A binder for this site has to cover a patch of aromatic and aliphatic side chains while accommodating the charges of both signs scattered around it. The target was a bacterial methyltransferase type 11 domain-containing protein, and the starting design was a 75-residue minibinder. All structures and outcomes here were predicted by computation, and none was tested experimentally.

Target sequence: MADWARIVMNQRTDHVIRQLDHGSLDALELSGNHWSRFPWRTFRELHYPQFDICREIDHDRLYDVIFAEQVFEHLTYPYRAARNVWRMLKPGGYFVITTPFLLKIHNHPVDCSRWTPVGMLYFLEEAGFDRDATYVDSWGNRACINANYERWADYVEGLHSLENEPDFPIVVWAISQKPKV

Starting binder: MDFNAAVERARRFRDDLLAAAISSGQSSNPALRRVFRSLQRTLLEFQRSGDSERTLRRRVRRLFALIREGERILA

Predicted structure:
């Protein structure tokens, strides 16, 4: 069963990430393993509370790609966390981040932040990412937003629309590159 | 004019451009980076409210011009 809110985002991010030369790249996913399905050279998971991206970095290695899928909205110090992600990336490495926008408060264990697409762009720039090398996008429609008021709505093909209403994003995502020098 | 359709076409092209740049080893190509940056900026401008239909039509024309430029570079 796939979340209606994530269908387009997952398709769009998958389209890009599947083009990477995975076997030559070291990847990290924060608090998840969605991207472990590709054959990375190494793939590591670092999970809260054993690893707190707001307070620490992995001192043992740098990564070519770091994923944070539906994590940053829950962070008490997301700007510190974004800076720590930047520190753990190799020069030219990618940060892939997804967050909700027009979604009800969802504590896990807390829910702290929402970013519009424009907000995400400047948030990443403040952390040190190159705004000109940052791809940000969003997806949503009012039907999906309304369906998610009471419970997480599963996607039903043929019933549920995947058309985008740009003013009504339910999710926002970005792929941003750390400067090469 | 269907602004939503034009925006969605441009979003798909931007994804394709990024994917193609990565798969061909051209993620640092200055011409592609310029097209990508301009597409991104123009797409984000559609998040503004209150813009006139004339302004929106100009943005759509810019999106199509950028798509054509990106296609030439990738060809």
């Amino acid at each position: 069963m796939a979340d209606w809110a994530r269908i387009v985002m997952n398709q769009r991010t998958d389209h890009v990430i599947r083009q990477l030369d995975h076997g030559s790249l070291d990847a990290l996913e924060l608090s998840g393993n969605h991207w472990s399905r590709f054959p990375w050279r190494t793939f590591r998971e670092l999970h809260y509370p054993q690893f707190d991206i707001c307070r620490e970095i992995d001192h043992d290695r740098l990564y070519d790609v770091i994923f944070a899928e539906q994590v940053f909205e829950h962070l008490t110090y997301p700007y510190r966390a974004a800076r720590n992600v930047w520190r753990m990336l190799k020069p030219g490495g990618y940060f892939v981040i997804t967050t909700p926008f027009l979604l009800k408060i969802h504590n896990h264990p807390v829910d702290c932040s929402r970013w519009t697409p424009v907000g995400m762009l400047y948030f990443l720039e403040e952390a040190g990412f190159d705004r000109d090398a940052t791809y940000v996008d969003s997806w949503g429609n009012r039907a999906c937003i309304n369906a998610n008021y009471e419970r997480w709505a599963d996607y039903v093909e043929g019933l549920h629309s995947l058309e985008n209403e740009p003013d009504f994003p339910i999710v926002v995502w970005a792929i941003s590159q750390k400067p090469k020098v | 004019m269907d602004f939503n359709a034009a925006v969605e076409r441009a979003r798909r092209f931007r994804d394709d451009l990024l994917a193609a740049a990565i798969s061909s080893g051209q993620s640092s190509n200055p011409a592609l980076r310029r097209v990508f940056r301009s597409l991104q900026r123009t797409l984000l401008e559609f998040q503004r409210s209150g813009d006139s239909e004339r302004t929106l039509r100009r943005r759509v024309r810019r999106l199509f011009a950028l798509i054509r430029e990106g296609e030439r570079i990738l060809a």

The starting design met the target through two helices and the loop between them, and it served as the initial lead. Each mutant was made from the current lead and compared with it. Mutated positions always belong to the binder, and their contact partners to the target.

The first mutation was L to R at position 44, in the second helix, where leucine rested against target P117 and V118. The variant's predicted grip was looser, and it was dropped. Arginine reached L121 and hydrogen-bonded to the T134 backbone, which probably did not repay the loss of a nonpolar fit.

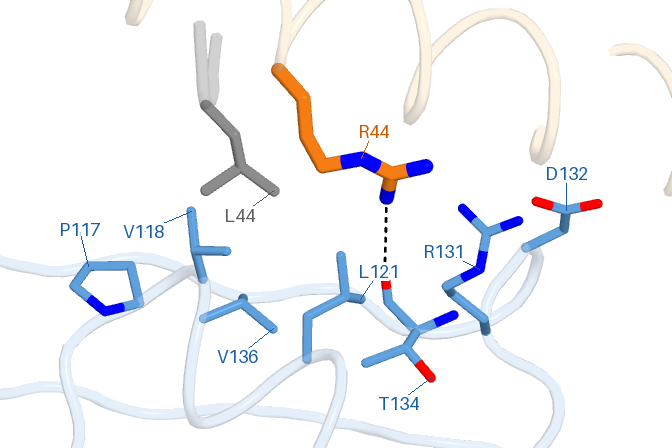
L to R at position 44 near target P117, V118, L121 and T134, with the old side chain gray, the new one orange and target residues blue. Each close-up shows one of several predicted models, with close polar atoms joined by dashes; the text counts only contacts that most of the models share.

F to Y at position 36 altered a second-helix ring that lay against target Y135. With this mutation, the target was expected to be held more tightly, and the mutant became the current lead. Tyrosine kept the Y135 contact and added a hydrogen bond to the V136 backbone as the binder repositioned. A ring with a polar group seemed to suit this exposed stretch of strand.

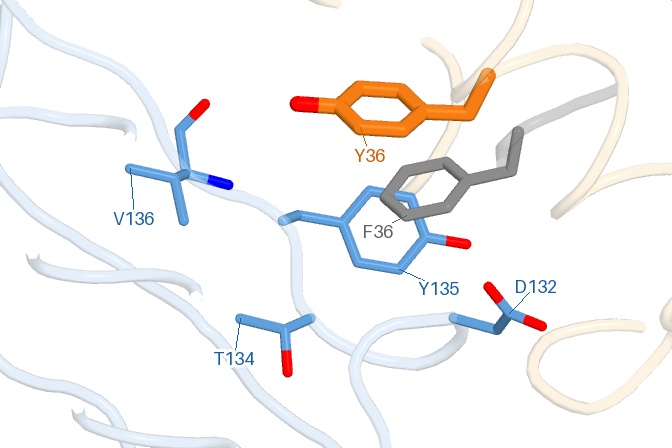
F to Y at position 36, beside target T134, Y135 and V136.

The next mutant combined D to E at position 15 with R to E at position 33. The first-helix aspartate had formed a salt bridge with target R12, while the second-helix arginine touched D132 and A133 and hydrogen-bonded to Q177. Predicted binding was diminished, so neither was kept. In a shifted arrangement, binder E15 hydrogen-bonded to Y135 without bridging to R12, and binder E33 paired with K180. Reversing a charge near the target's acidic loop may have hurt, but the two effects could not be separated.

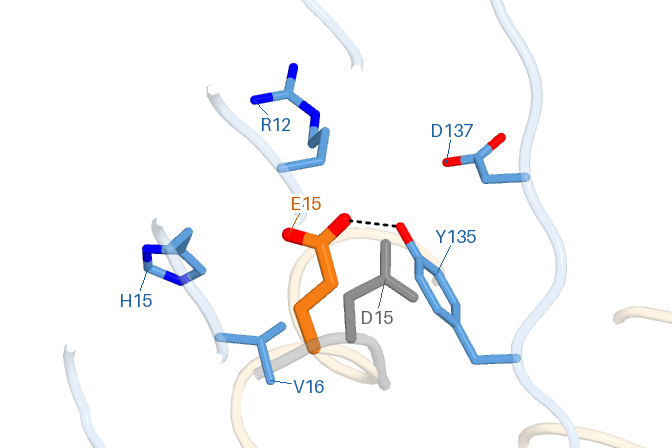
D to E at position 15 near target R12, V16 and Y135, with the old binder laid onto the new pose.

D to S at position 15 came with S to P at position 28, replacing the partner of target R12 and a loop serine that grazed Q177 and K180. Modelled binding worsened greatly, and the lead stood. The binder moved, the new serine touched only Y135, and proline found no lasting partner. Either the shorter side chain or a stiffened loop could have been responsible.

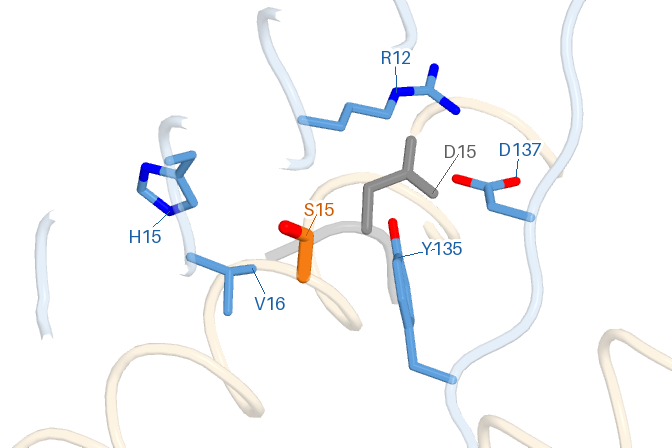
D to S at position 15, near target R12, Y135 and D137.

S to D at position 28 put a charge on that same loop position, lightly touching target Q177 and K180. It tended to weaken predicted binding severely and was discarded. Aspartate formed a salt bridge with K180, but the binder shifted and its D15 lost target R12. The new pair may have come at the expense of the fit elsewhere.

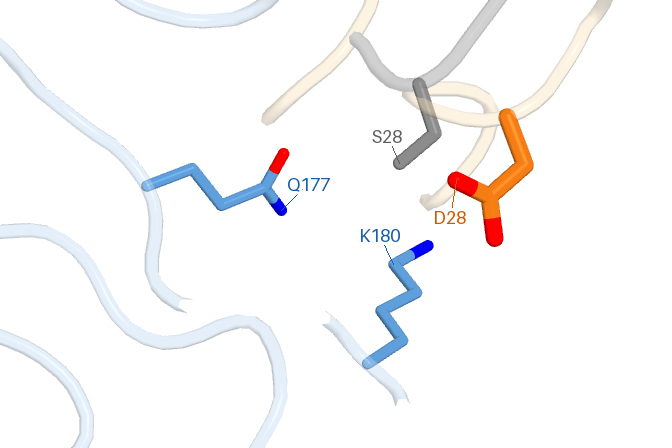
S to D at position 28, beside target Q177 and K180.

D to E at position 16 and S to A at position 23 changed first-helix residues that brushed target H15 and Q19, respectively. The computed verdict was strongly unfavorable, and both were set aside. The replacements made equally faint contacts, so local chemistry explained little, although the binder moved and its A19 and I22 lost contacts with the target helix.

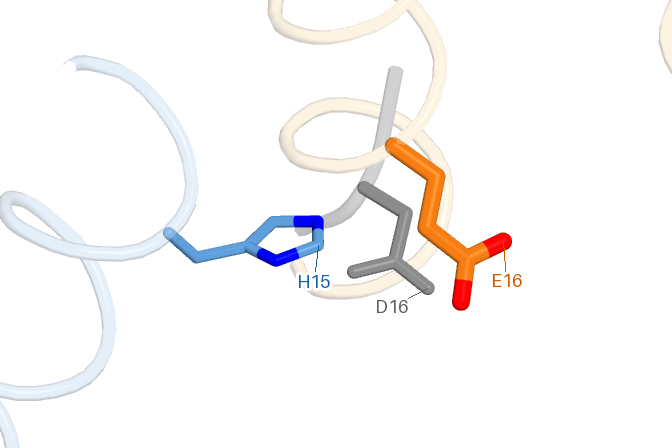
D to E at position 16, beside target H15.

R to H at position 14 was paired with Y to H at position 36. The first-helix arginine had only skimmed target D137, while the tyrosine contacted Y135 and the V136 backbone. The variant's predicted grip was tighter, and it became the current lead. Both histidines lay against Y135, and binder H36 also touched D132 and hydrogen-bonded to the T134 backbone. As the binder resettled, its E8 reached target N164 and its R11 bridged to D137. Compact polar rings appeared to fit well around Y135, though neither could be credited alone.

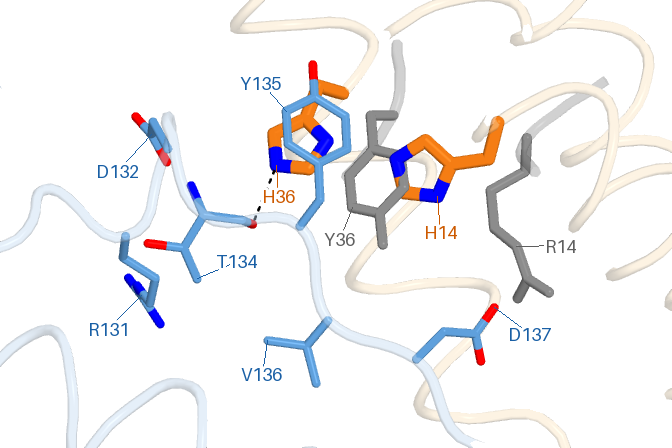
Y to H at position 36 and R to H at position 14, around target D132, T134, Y135 and D137.

L to W at position 18 enlarged a first-helix side chain seated against target V16 and Y135. If it were adopted, the target was expected to be held far more weakly, so leucine stayed. Tryptophan kept both partners and added Y94, A133 and I175, while binder I22 lost target Q19. The indole may have been too bulky for the helix to seat properly, despite touching more.

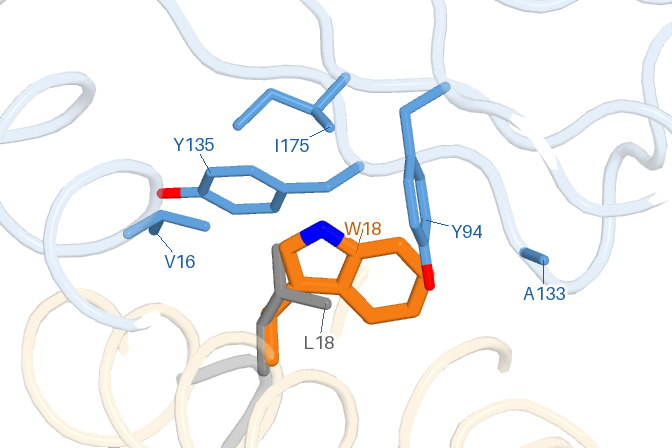
L to W at position 18, among target V16, Y94, A133, Y135 and I175.

S to D at position 28 was revisited in the histidine-bearing lead, where serine still grazed target Q177 and K180. Predicted binding was diminished, and the mutation was not kept. The K180 salt bridge formed again, while binder E8 lost target N164 and binder I22 lost Q19. An exposed ion pair probably offered little to offset such changes.

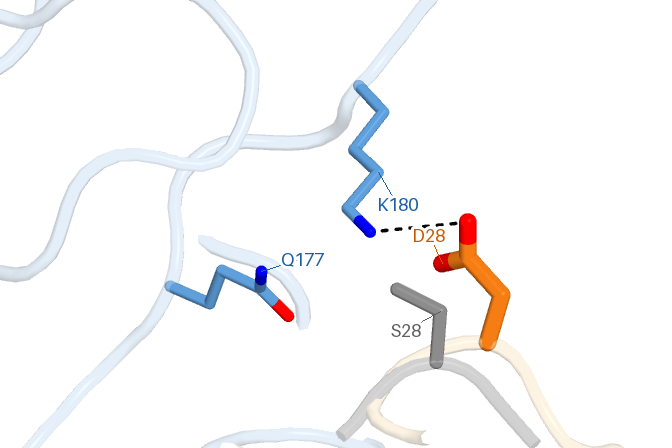
S to D at position 28, near target Q177 and K180.

E to A at position 8 and F to E at position 46 replaced a first-helix hydrogen bond to target N164 and a loop ring resting on P166. Modelled binding worsened, leaving the lead unchanged. Neither new residue held a contact, so the binder plausibly lost its purchase on this target loop, with each mutation's share unknown.

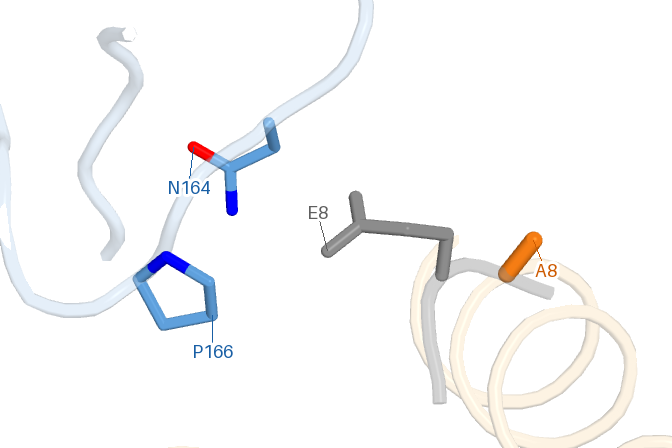
E to A at position 8, near target N164 and P166.

E to S at position 8 came with D to K at position 16, where the old residues hydrogen-bonded to target N164 and H15, respectively. Together they tended to weaken predicted binding sharply and were rejected. Both replacements lacked stable partners. Serine was probably too short, and lysine may have been unwelcome near target H15 and R12.

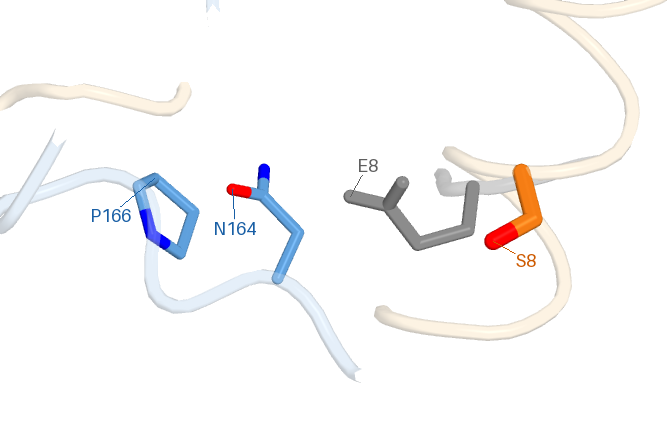
E to S at position 8, near target N164 and P166.

E to K at position 8 and D to N at position 15 changed the partners of target N164 and R12. The computed effect was neutral, and the lead was retained. Lysine found a salt bridge with E163, while asparagine stayed against R12 and hydrogen-bonded to its backbone. Neither original charge seemed indispensable when other polar contacts took over.

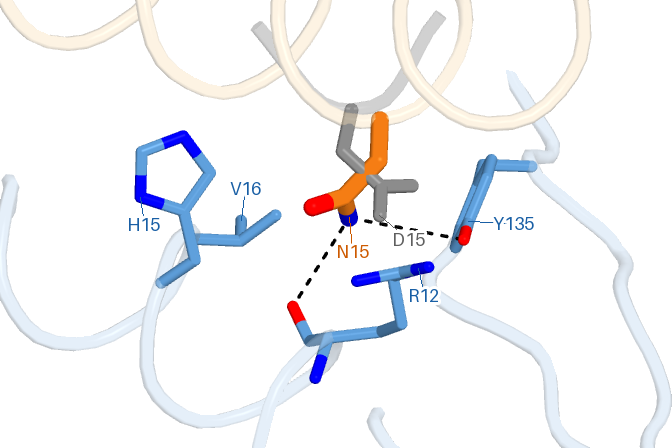
D to N at position 15, near target R12, H15 and Y135.

S to T at position 27 accompanied S to D at position 28. The first loop serine hydrogen-bonded to target Q177, and the second lightly touched Q177 and K180. The predicted grip was about the same, so the lead stayed. Threonine kept the hydrogen bond and aspartate bridged to K180. This time the first helix retained its contacts, suggesting that the cost of aspartate depended on its surroundings.

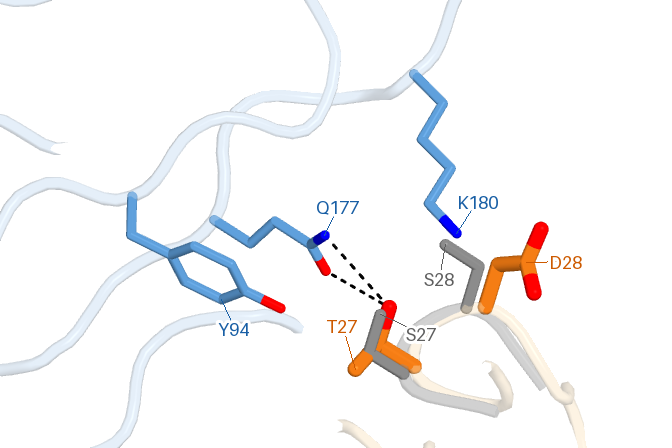
S to T at position 27 and S to D at position 28, near target Y94, Q177 and K180.

S to T at position 27 was then made alone, at the serine bonded to target Q177. With it, the target was expected to be held about equally tightly, and it was not carried forward. Threonine hydrogen-bonded to both Q177 and K180. The conserved hydroxyl presumably did the same job, with the extra bond adding little.

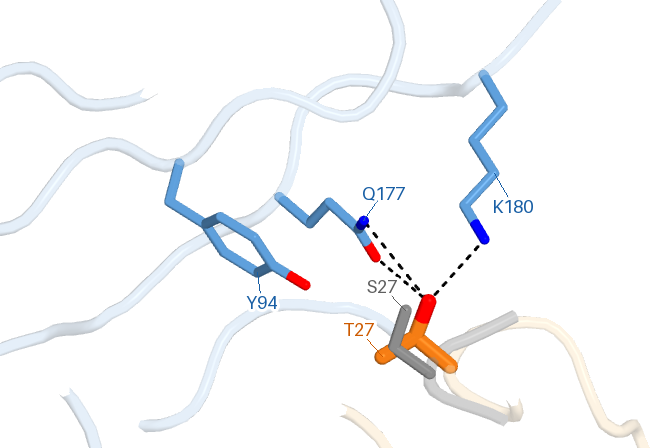
S to T at position 27, near target Y94, Q177 and K180.

R to K at position 11 was combined with S to M at position 28. The first-helix arginine had a backbone hydrogen bond with target R12 and a salt bridge with D137, while the serine skimmed Q177 and K180. Predicted binding was greatly diminished, and both were dropped. Lysine kept the bridge but lost the hydrogen bond and sat near the positive R12, and methionine engaged nothing consistently. Charge alone may not have replaced arginine, though methionine could also have been at fault.

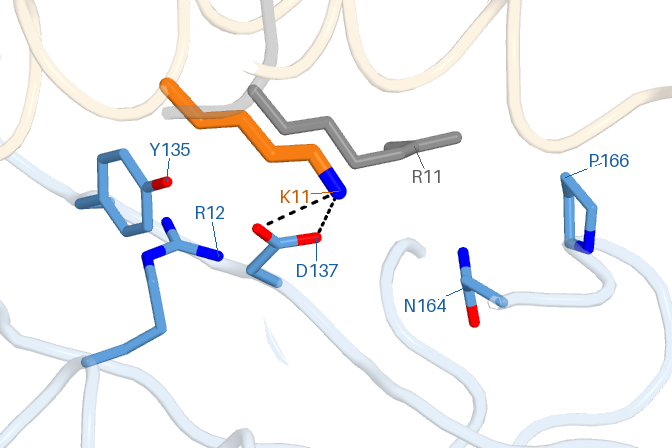
R to K at position 11, near target R12, Y135 and D137.

S to T at position 49 added a methyl group to a loop residue at the fringe of target D167. Modelled binding worsened greatly, and serine was kept. Threonine made the same marginal contact, and the small changes elsewhere did not explain so large a drop.

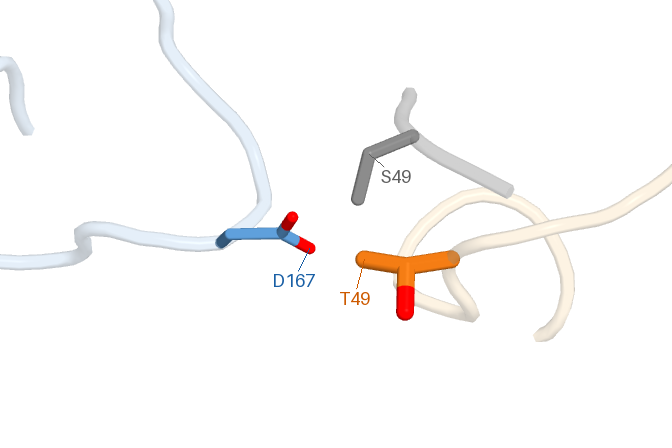
S to T at position 49, beside target D167.

R to L at position 11 and Q to N at position 40 changed the partner of target R12 and D137 and a second-helix glutamine bonded to the V136 backbone. The pair tended to weaken predicted binding severely and was discarded. The binder shifted, with leucine against R12 and Y135 and asparagine bonded to the D132 and T134 backbones. Losing the salt bridge, shortening the amide's reach, or both may have pulled the helices out of register.

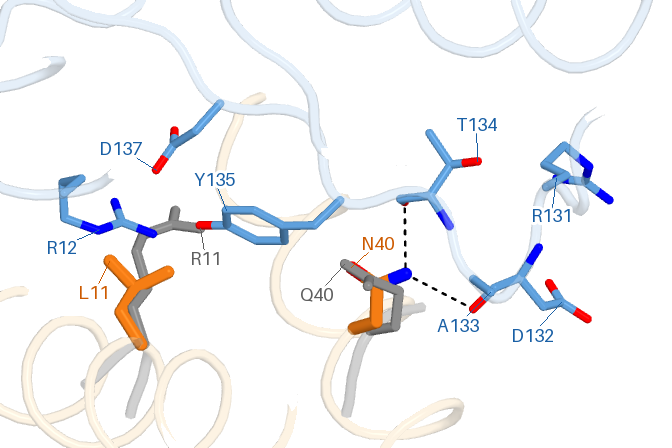
Q to N at position 40 and R to L at position 11 near target R12, D132, T134, Y135 and D137, with the old binder laid onto the new pose.

M to I at position 1 changed the N-terminal residue, which had no persistent target contact. The computed effect was unfavorable, and methionine stayed. Isoleucine made no lasting contact either. Binder E8 lost target N164 and binder I22 lost Q19, but no direct link to the mutation was evident.

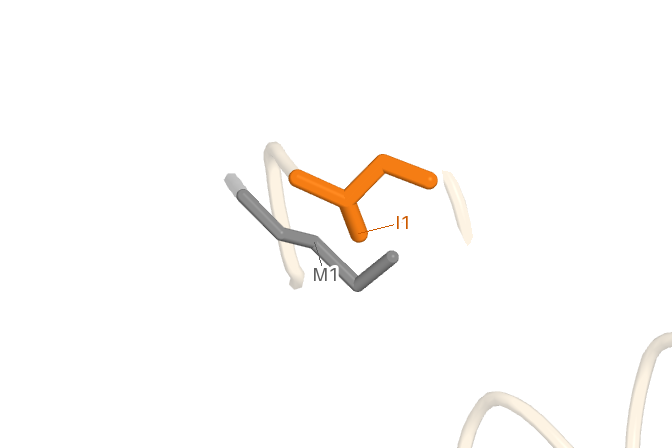
M to I at position 1, with no target residue close enough to be drawn.

The best design overall was therefore the double-histidine mutant, differing from the start by R to H at position 14 and F to H at position 36, the latter by way of tyrosine. It was predicted to bind far better than the starting design, with a confidently modelled interface.

Final binder: MDFNAAVERARRFHDDLLAAAISSGQSSNPALRRVHRSLQRTLLEFQRSGDSERTLRRRVRRLFALIREGERILA

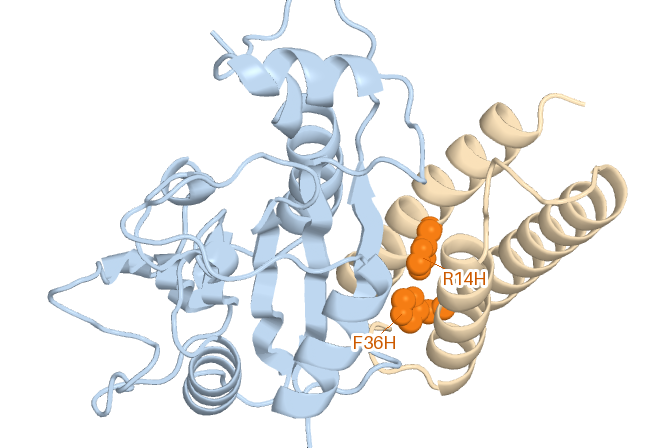
The final complex, with the target pale blue, the binder pale orange and the side chains that differ from the start as orange spheres.

The predictions favored a binder built around target Y135, with compact polar rings at binder positions 14 and 36, the latter bonding to the strand's backbone. They favored moderately sized nonpolar side chains nearby: binder L18 against target V16 and Y135, and binder L44 against V118. Binder I22, which was never varied, covered target Q19, L20 and Y94.

Around this core, the preferred design used binder R11 for target D137, binder Q40 for the V136 backbone, and binder R33, R37 and R48 for the acidic D130, D132 and E165, though none of these was tested alone. Binder positions 8 and 15 appeared to need polar groups able to reach the target, and position 27 accepted either small hydroxyl side chain. The predictions argued against tryptophan at binder position 18, arginine at 44, threonine at 49 and replacing serine at 28, since added contacts and new salt bridges did not reliably improve modelled binding.